# Interface edits to an antibody Fv against an LSM domain protein

The target is an LSM domain protein from the Terrabacteria group.

Target sequence: MKLWTYVDKNVRVILKNGKEFNGRVSGYDDEVANDNGEDCIYLDVGMELLYEFRESEIKSIEVLD

Starting Fv, with heavy and light chains each numbered sequentially: VH: QVQLVQSGAEVKKPGASVKVSCKASGYKFTNTNINWVRQATGQGLEWMGWINPGSGKTGYAQKFQGRVTMTRNTSISTAYMELSSLRSEDTAVYYCARAQFADDGELLDYWGQGTTVTVSS VL: QSVLTQPPSVSAAPGQKVTISCSGSSSNIGSNGVSWYQQLPGTAPKLLIYDNNERPSGIPDRFSGSKSGTSATLGITGLQTGDEADYYCGTQEGIFQPDFVFGGGTKLTVL

Backbone model:
């Protein structure tokens, strides 16, 4: 996935474990920039709850209106 | 690699203020919240509050409302905690910690080395 | 006063197993995943378990976690003298802000 293309978009993220999160992609770190060794996005679901999702955890990302 | 490096030890008199810094590196500073936690000698961890470095928004534990101010300077990736009207009971080690939300909950994944603040008359 | 309740101390011999309990309420443990922190003497806390039962990279599988209702448990098998530390549970308080709470801590002695 080209995770950096989602920054500032409102999305639905579906994880491989079946969990679903809706929010605005507030940030991105590539595998070089973080200790996880893989790309990740940060999802603002409101109320300062900033979720981190690694590329390996993500099943799909749907851009919302 | 993620690293949080805090300012050095402080000795203060009652009634003074202290400002502790926490410099982040190894990740984009505005991607996550920073929490402040303190620990008096021989005691447990006490959560003080959070700051979102992107928005600058904060939330404080009720015990510290009116005495604590959390700020940041995004250009140098540094968070600050200022505690005013110091008392001897505020003698503690003060930690900054990076907050993450995994899919089931909040966690504090990286911690600063701690800053000892001693309040004595 | 801690929001989450832990026993103040536990002990066991090397090679044995211990569990450490953490009791909360519907607004914290009942609604949110639990994390556990190890604090070795003279050091900062270190993340040990998150999301009730997930281990960060580098944490051996003899450390385990579980949650049931408003209670969580940390399990440690194959105890080593290097496991002597204080252990804290923590979680989000509520679901509408990122406020955090800790247990009172449990001192583990390996004897």
């Amino acid at each position: 996935m080209k995770l950096w293309t989602y920054v500032d978009k409102n999305v639905r993220v579906i994880l491989k474990n079946g969990k679903e999160f809706n929010g605005r992609v507030s940030g991105y770190d590539d595998e070089v920039a973080n200790d996880n060794g893989e790309d990740c996005i940060y999802l603002d679901v409101g109320m300062e709850l900033l979720y981190e999702f690694r590329e390996s955890e993500i099943k799909s990302i749907e851009v919302l209106d | 690699q993620v690293q949080l490096v805090q300012s050095g030890a402080e000795v203060k008199k009652p009634g003074a203020s202290v400002k502790v810094s926490c410099k982040a590196s190894g990740y984009k500073f505005t991607n996550t919240n920073i929490n402040w936690v303190r620990q008096a000698t021989g005691q447990g961890l006490e959560w003080m509050g959070w700051i979102n470095p992107g928005s600058g928004k904060t939330g404080y534990a009720q015990k510290f409302q009116g005495r604590v101010t959390m700020t940041r300077n995004t250009s140098i990736s540094t968070a600050y905690m200022e505690l005013s009207s110091l008392r001897s009971e505020d003698t503690a080690v003060y930690y900054c910690a990076r907050a993450q939300f995994a899919d089931d909950g909040e966690l504090l994944d990286y911690w600063g080395q701690g800053t000892t603040v001693t309040v004595s008359s | 006063q801690s929001v989450l309740t832990q026993p103040p101390s536990v002990s066991a011999a090397p090679g044995q197993k211990v569990t450490i309990s953490c009791s909360g309420s519907s607004s914290n443990i009942g609604s949110n995943g639990v994390s556990w922190y190890q604090q070795l003497p003279g050091t900062a806390p270190k993340l040990l378990i998150y999301d009730n039962n997930e281990r960060p990279s580098g944490i051996p599988d003899r450390f385990s976690g579980s949650k049931s209702g408003t209670s969580a448990t940390l399990g440690i098998t194959g105890l080593q003298t290097g496991d002597e530390a204080d252990y804290y549970c923590g979680t989000q308080e509520g679901i509408f802000q990122p406020d955090f709470v800790f247990g009172g801590g449990t001192k583990l002695t390996v004897l």

Nothing here is measured experimentally; all structures and binding effects are computed predictions.

## Heavy Ala102 to Thr

Heavy Ala102, in CDR-H3, only grazes target Tyr51. Applied to the starting design, the edit to Thr is predicted to benefit binding.

Thr102 makes the same marginal contact, but neighboring heavy Asp103 gains a backbone hydrogen bond to target Lys19. The β-branched side chain may help by settling the loop's shape. This mutant becomes the working design.

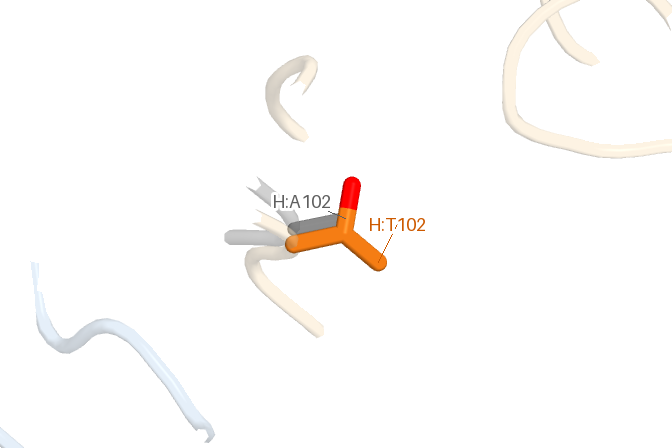
Heavy Ala102 to Thr, with the old side chain gray and the new one orange; target residues, blue in close-ups, are too distant to appear here. Here and below, any dashes link polar atoms that lie close in one sampled model; the text goes by what most predictions agree on, which may be fewer bonds.

## Light Pro98 to Tyr

Light Pro98, in CDR-L3, rests against target Glu48 and Leu49. Against the working design, the Tyr mutant likely loses on binding by a wide margin.

The model cannot place it reliably, so its contacts are unknown. Proline is compact and restrains the backbone, and a large aromatic replacement could both loosen the loop and crowd the target. Pro98 stays.

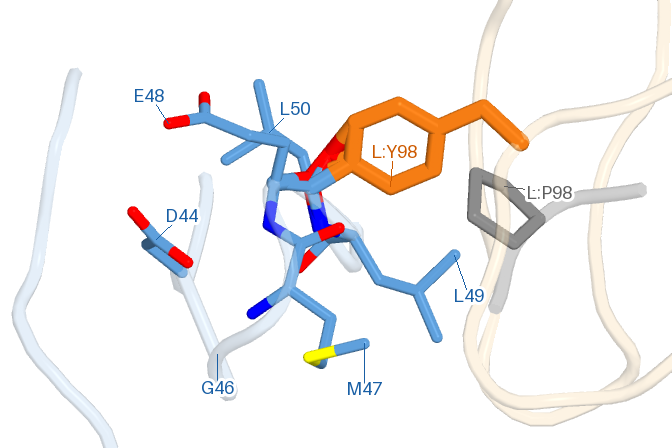
Light Pro98 to Tyr, with target Met47, Glu48, Leu49 and nearby residues.

## Light Gln97 to Ser

Light Gln97, also in CDR-L3, brushes target Met47 and Leu49. In simulations of the complex, the Ser mutant is predicted to bind more favorably than the working design.

Ser97 touches the same residues just as lightly, so the contacts do not explain the gain. A shorter side chain may be easier to accommodate here. Light Ser97 joins heavy Thr102 in the working design.

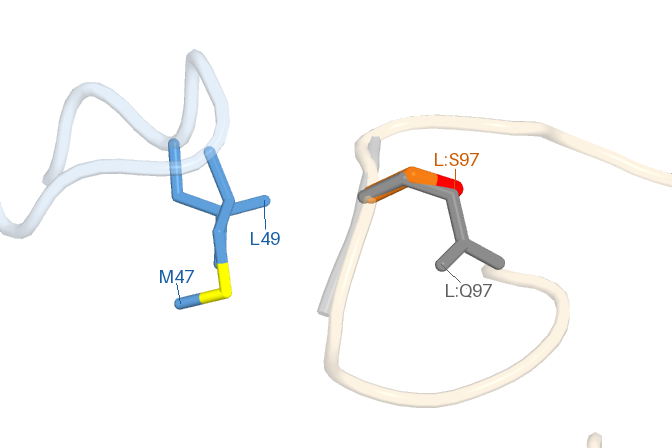
Light Gln97 to Ser, beside target Met47 and Leu49.

## Heavy Asn31 to Ile

Heavy Asn31, in CDR-H1, hydrogen-bonds to target Asp29 and lies against target Tyr42. The edit to Ile is predicted to be strongly detrimental to binding.

Ile31 still meets Tyr42 but has no side-chain donor for Asp29, and heavy Gln100 loses its hydrogen bond to target Glu52. The lost polar contacts, perhaps with an awkward fit for a β-branched residue, could account for the drop. Asn31 stays.

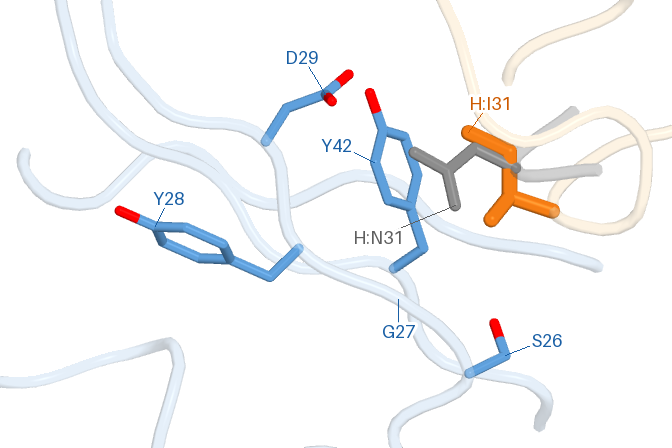
Heavy Asn31 to Ile, with target Ser26 through Asp29 and Tyr42.

## Heavy Lys28 to Ile and heavy Asn31 to Trp

In CDR-H1, heavy Lys28 just reaches target Asp29, while heavy Asn31 bonds to that aspartate and contacts target Tyr42. With Ile at 28 and Trp at 31, the mutant likely loses heavily to the working design on binding.

Ile28 makes no lasting contact. Trp31 spreads over target Gly27, Tyr28, Asp29 and Tyr42, but the Asp29 hydrogen bond disappears, as does one between heavy Tyr110 and target Asp35. Broader packing apparently fails to repay these losses, although the two edits cannot be judged separately. Neither is kept.

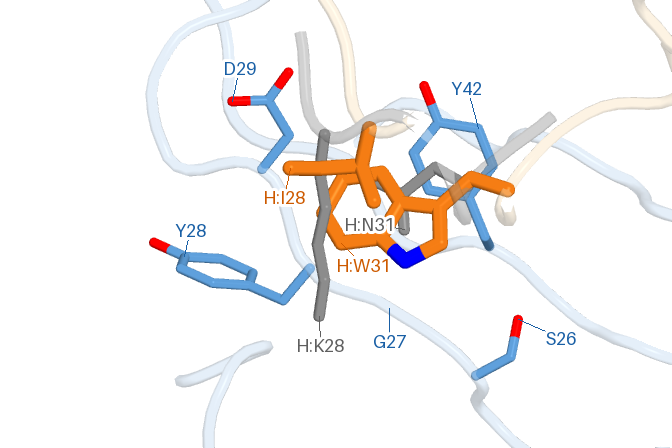
Heavy Lys28 to Ile and Asn31 to Trp, with target Ser26 through Asp29 and Tyr42.

## Heavy Phe101 to Arg and light Pro98 to Ser

Heavy Phe101, in CDR-H3, lies across target Leu49, Leu50 and Tyr51, and its backbone hydrogen-bonds to that of target Glu52. Light Pro98 contacts target Glu48 and Leu49. In simulations, the Arg and Ser double mutant is predicted to bind far less favorably than the working design.

No dependable bound arrangement emerges. Placing a charge on a largely hydrophobic strand and removing the proline's restraint are both plausible causes, and either could dominate. Both edits are dropped.

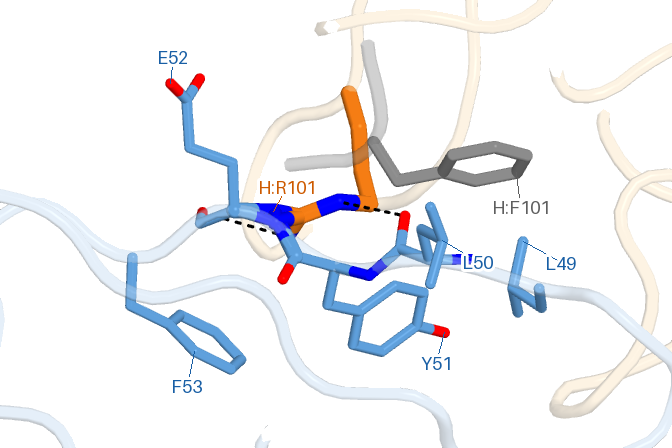
Heavy Phe101 to Arg, with target Leu49 through Phe53.

## Heavy Glu106 to Asp

Heavy Glu106, in CDR-H3, has no persistent contact with the target. Shortening it to Asp is predicted to be highly detrimental to binding.

Asp106 has no persistent contact either, leaving the loss unexplained at the interface. The charge is unchanged, so glutamate's reach or backbone preferences may matter to the loop's shape. Glu106 stays.

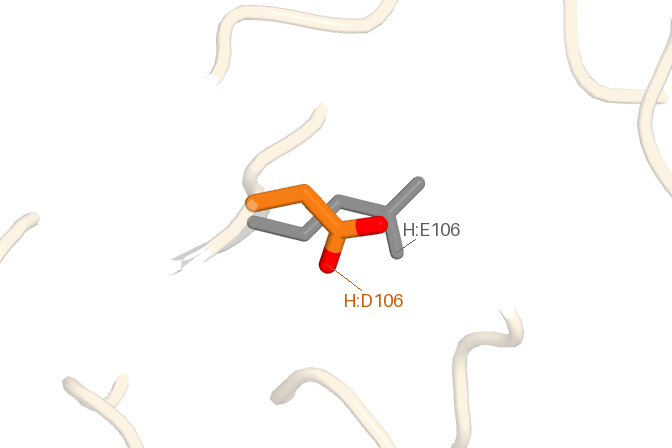
Heavy Glu106 to Asp, with no target residue near enough to draw.

## Heavy Asn52 to Lys

Heavy Asn52, in CDR-H2, hydrogen-bonds to target Glu48. Against the working design, the Lys mutant likely loses badly on binding.

Its position on the target is too uncertain to assign contacts. Although lysine complements glutamate in charge, heavy Lys57 already pairs with Glu48, and a second long, positive side chain may not fit where a short amide does. Asn52 is retained.

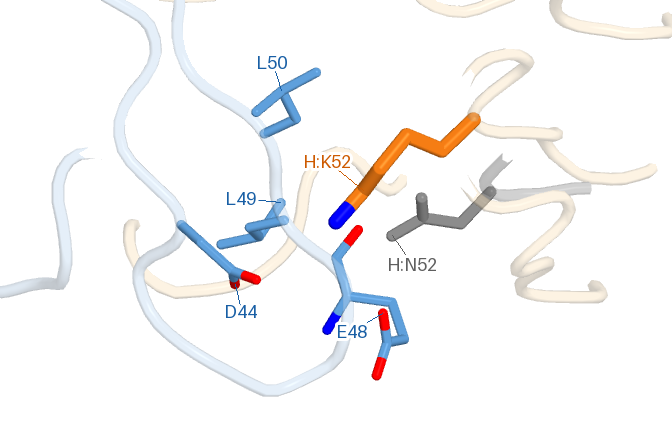
Heavy Asn52 to Lys, with target Asp44, Glu48, Leu49 and Leu50.

## Heavy Trp50 to Arg and heavy Asp103 to Leu

Heavy Trp50, in CDR-H2, presses against target Glu48. Heavy Asp103, in CDR-H3, nestles among target Leu15, Lys19 and Phe21, hydrogen-bonds to Asn17, and holds Lys19 through a salt bridge and a backbone hydrogen bond. It also sits near the like charge of target Glu57. From the simulations, the Arg and Leu double mutant is expected to bind less favorably than the working design.

Arg50 forms a salt bridge with Glu48 and reaches target Leu49, but heavy Asn52, Ser55 and Lys57 lose their polar bonds to Glu48. Asn52 now leans on Glu48 and bonds to target Asp44, while heavy Asn33 gains a bond to the backbone of target Leu50. Leu103 contacts Leu15 and Glu57 and keeps the backbone bond, but gives up the Asn17 bond and the salt bridge. The new contacts seem not to make up for disrupting two polar networks, though each edit's share is unknown. Neither is kept.

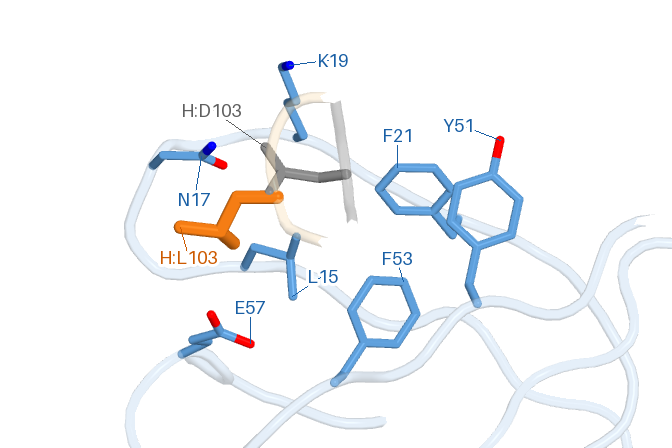
Heavy Asp103 to Leu, with target residues including Leu15, Asn17, Lys19, Phe21 and Glu57.

## Heavy Thr102 to Ser

Heavy Thr102 has only a glancing contact with target Tyr51. The edit to Ser is predicted to be roughly neutral for binding.

Ser102 touches Tyr51 just as faintly. Threonine's methyl group therefore looks dispensable, and the shared hydroxyl, rather than β-branching, may be what distinguishes both from alanine. Thr102 stays.

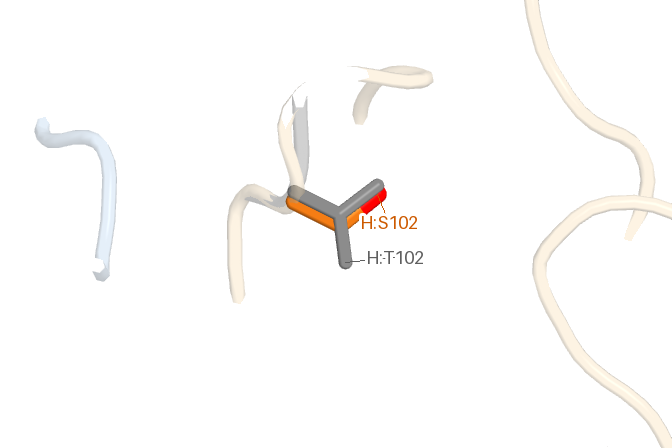
Heavy Thr102 to Ser, with no target residue close enough to show.

## Heavy Trp50 to Asn

Heavy Trp50 sets its indole ring against target Glu48. Compared with the working design, the Asn mutant likely suffers a large loss in binding.

Asn50 makes no sustained contact with the target. It is probably too small to replace the broad surface that the ring offers the glutamate. Trp50 stays.

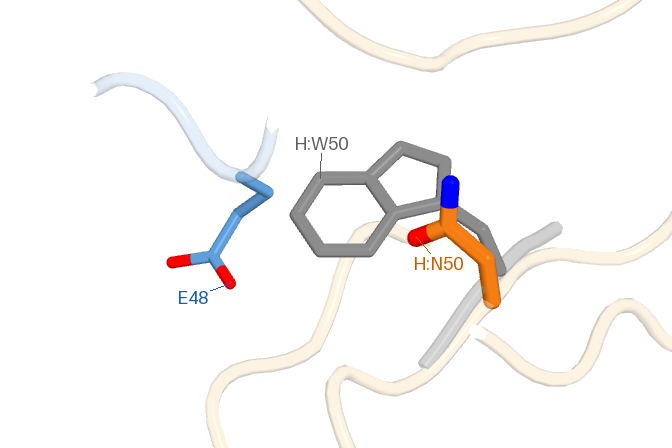
Heavy Trp50 to Asn, with target Glu48.

## Heavy Asn31 to Tyr

Heavy Asn31 links to target Asp29 by a hydrogen bond and rests on target Tyr42. In the simulated complex, the Tyr mutant is predicted to bind less favorably than the working design.

Tyr31 contacts target Gly27 and Tyr42 without bonding to Asp29. Heavy Gln100 also loses its packing against target Glu52, and heavy Tyr110 its hydrogen bond to target Asp35, suggesting that the larger ring shifts how the binder sits. The edit is dropped.

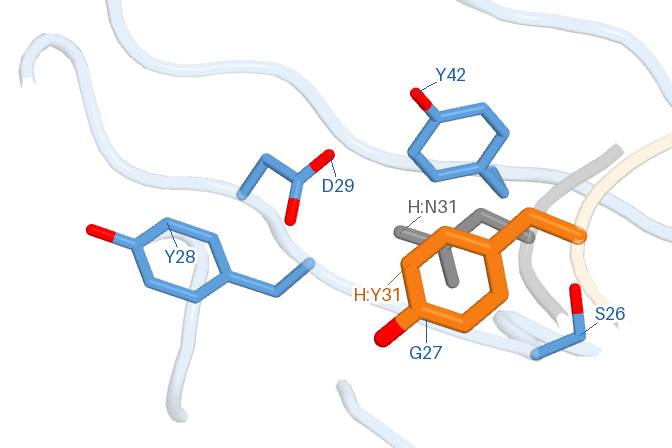
Heavy Asn31 to Tyr, with target Ser26 through Asp29 and Tyr42.

## Heavy Thr32 to His and heavy Gln100 to Thr

Heavy Thr32, in CDR-H1, contacts target Tyr42. Heavy Gln100, in CDR-H3, lies against target Glu52 and hydrogen-bonds to it. Applied together, His at 32 and Thr at 100 are predicted to benefit binding.

His32 keeps the Tyr42 packing and adds a hydrogen bond to it, while Thr100 keeps only the packing against Glu52. A ring that can also hydrogen-bond plausibly suits tyrosine, but neither edit can be credited alone. Both enter the working design, in which heavy Asn31 no longer shows its bond to target Asp29.

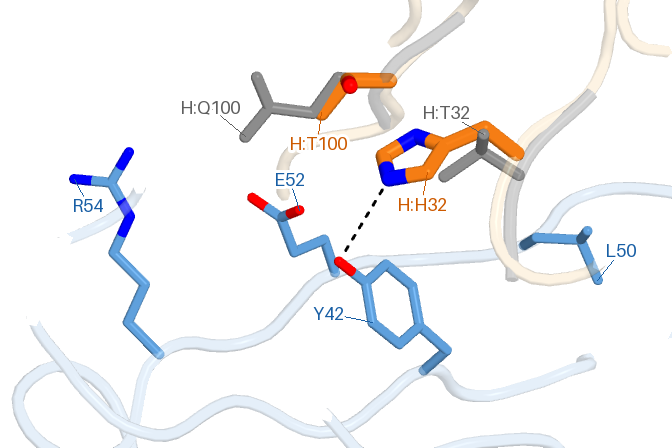
Heavy Thr32 to His and Gln100 to Thr, with target Tyr42, Leu50, Glu52 and Arg54.

## Heavy Asn31 to Val and light Ile95 to Phe

Heavy Asn31 now simply rests on target Tyr42, and light Ile95, in CDR-L3, skims target Leu49. Against the updated working design, the Val and Phe double mutant likely loses on binding.

Val31 contacts target Ser26 and Tyr42, while Phe95 still only skims Leu49. Heavy Lys28 gains a hydrogen bond to the Ser26 backbone, but heavy His32 loses its bond to Tyr42. Valine shares isoleucine's β-branching, which may be unwelcome at 31, though the light-chain edit could also contribute. Neither is kept.

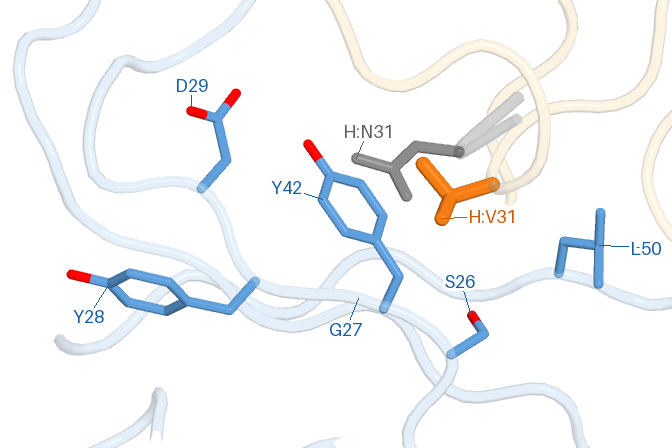
Heavy Asn31 to Val, with target Ser26 through Asp29, Tyr42 and Leu50.

## Heavy Asn31 to Leu

Heavy Asn31 again has target Tyr42 as its partner. In simulations, the Leu mutant is predicted to bind about as favorably as the working design.

Leu31 covers target Ser26, Gly27 and Tyr42, and heavy Asn52 gains packing against target Glu48, perhaps offsetting the loss of the bond from heavy His32 to Tyr42. Leucine branches farther from the backbone than isoleucine or valine, which may ease its fit. Unlike the earlier Ile edit, it also has no Asp29 bond to break, so that comparison is imperfect. Asn31 stays.

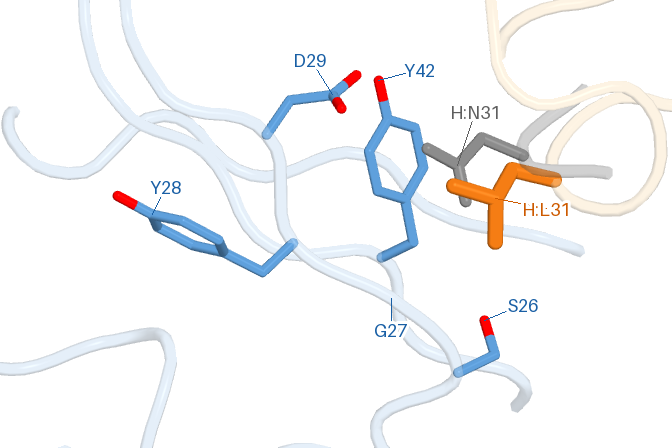
Heavy Asn31 to Leu, with target Ser26 through Asp29 and Tyr42.

## Heavy Asp104 to Tyr

Heavy Asp104, in CDR-H3, forms a salt bridge with target Lys19. The edit to Tyr is predicted to be about neutral for binding.

Tyr104 hardly reaches the lysine. The lost bridge may be worth little because heavy Asp103 already pairs with the same charge. Asp104 is retained.

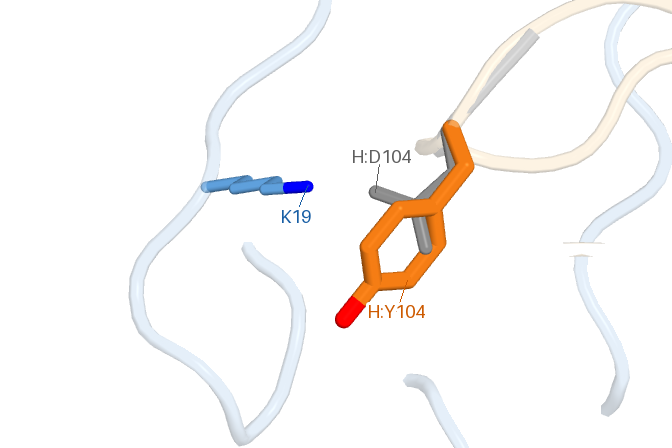
Heavy Asp104 to Tyr, with target Lys19.

## Heavy Gly26 to Ala

Heavy Gly26, in CDR-H1, makes slight contact with target Ala33. Against the working design, the Ala mutant likely ties on binding.

The contact remains slight, and the added methyl group appears neither to fill a gap nor to clash. Gly26 stays.

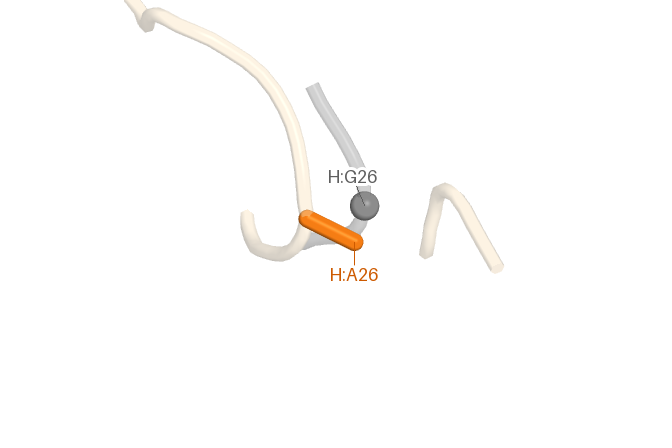
Heavy Gly26 to Ala, with no target residue within drawing range.

## The resulting design

The best design carries heavy Thr32 to His, Gln100 to Thr and Ala102 to Thr, together with light Gln97 to Ser. It is predicted to bind far better than the start, and its interface is modelled with confidence.

Final sequence: VH: QVQLVQSGAEVKKPGASVKVSCKASGYKFTNHNINWVRQATGQGLEWMGWINPGSGKTGYAQKFQGRVTMTRNTSISTAYMELSSLRSEDTAVYYCARATFTDDGELLDYWGQGTTVTVSS VL: QSVLTQPPSVSAAPGQKVTISCSGSSSNIGSNGVSWYQQLPGTAPKLLIYDNNERPSGIPDRFSGSKSGTSATLGITGLQTGDEADYYCGTQEGIFSPDFVFGGGTKLTVL

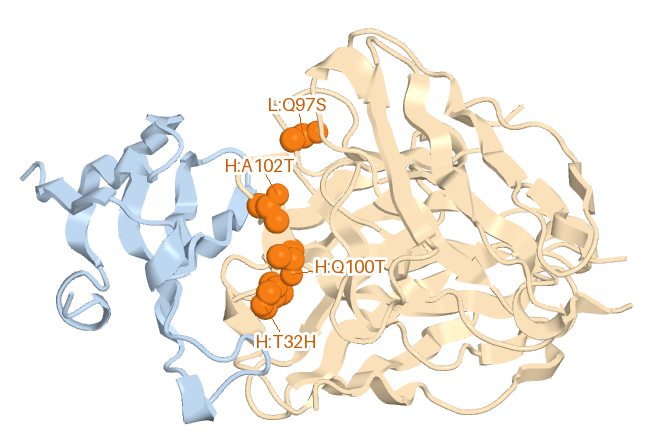
The whole final complex, with the target pale blue, the binder pale orange and side chains that differ from the start as orange spheres.

## What this target wants from a binder

The predictions favor a close fit along target Met47 to Glu52. Target Glu48 is surrounded by a large aromatic at heavy 50, short polar side chains at heavy 33, 52 and 55, and a lysine at heavy 57. The adjacent hydrophobic residues are met by heavy Phe101, light Phe96 and the compact light Pro98.

Elsewhere, the models favor an aspartate at heavy 103 for target Asn17 and Lys19, and retain heavy Tyr110 as a partner for target Asp35. Heavy His32 and Thr100, facing target Tyr42 and Glu52, are favored as a pair. Small hydroxyl-bearing residues do well at heavy 102 and light 97 despite little direct contact. Heavy 31 suits Asn or, alongside His32 and Thr100, Leu, while heavy 104 tolerates Tyr and heavy 26 tolerates Ala.

The predictions argue against aromatic or β-branched residues at heavy 31, a small residue at heavy 50, lysine at heavy 52, a bulky ring at light 98 and shortening heavy Glu106. Arginine at heavy 50 or 101 is suspect, though seen only in double mutants. Overall, they favor preserving the polar networks and loop shapes over adding bulk or positive charge.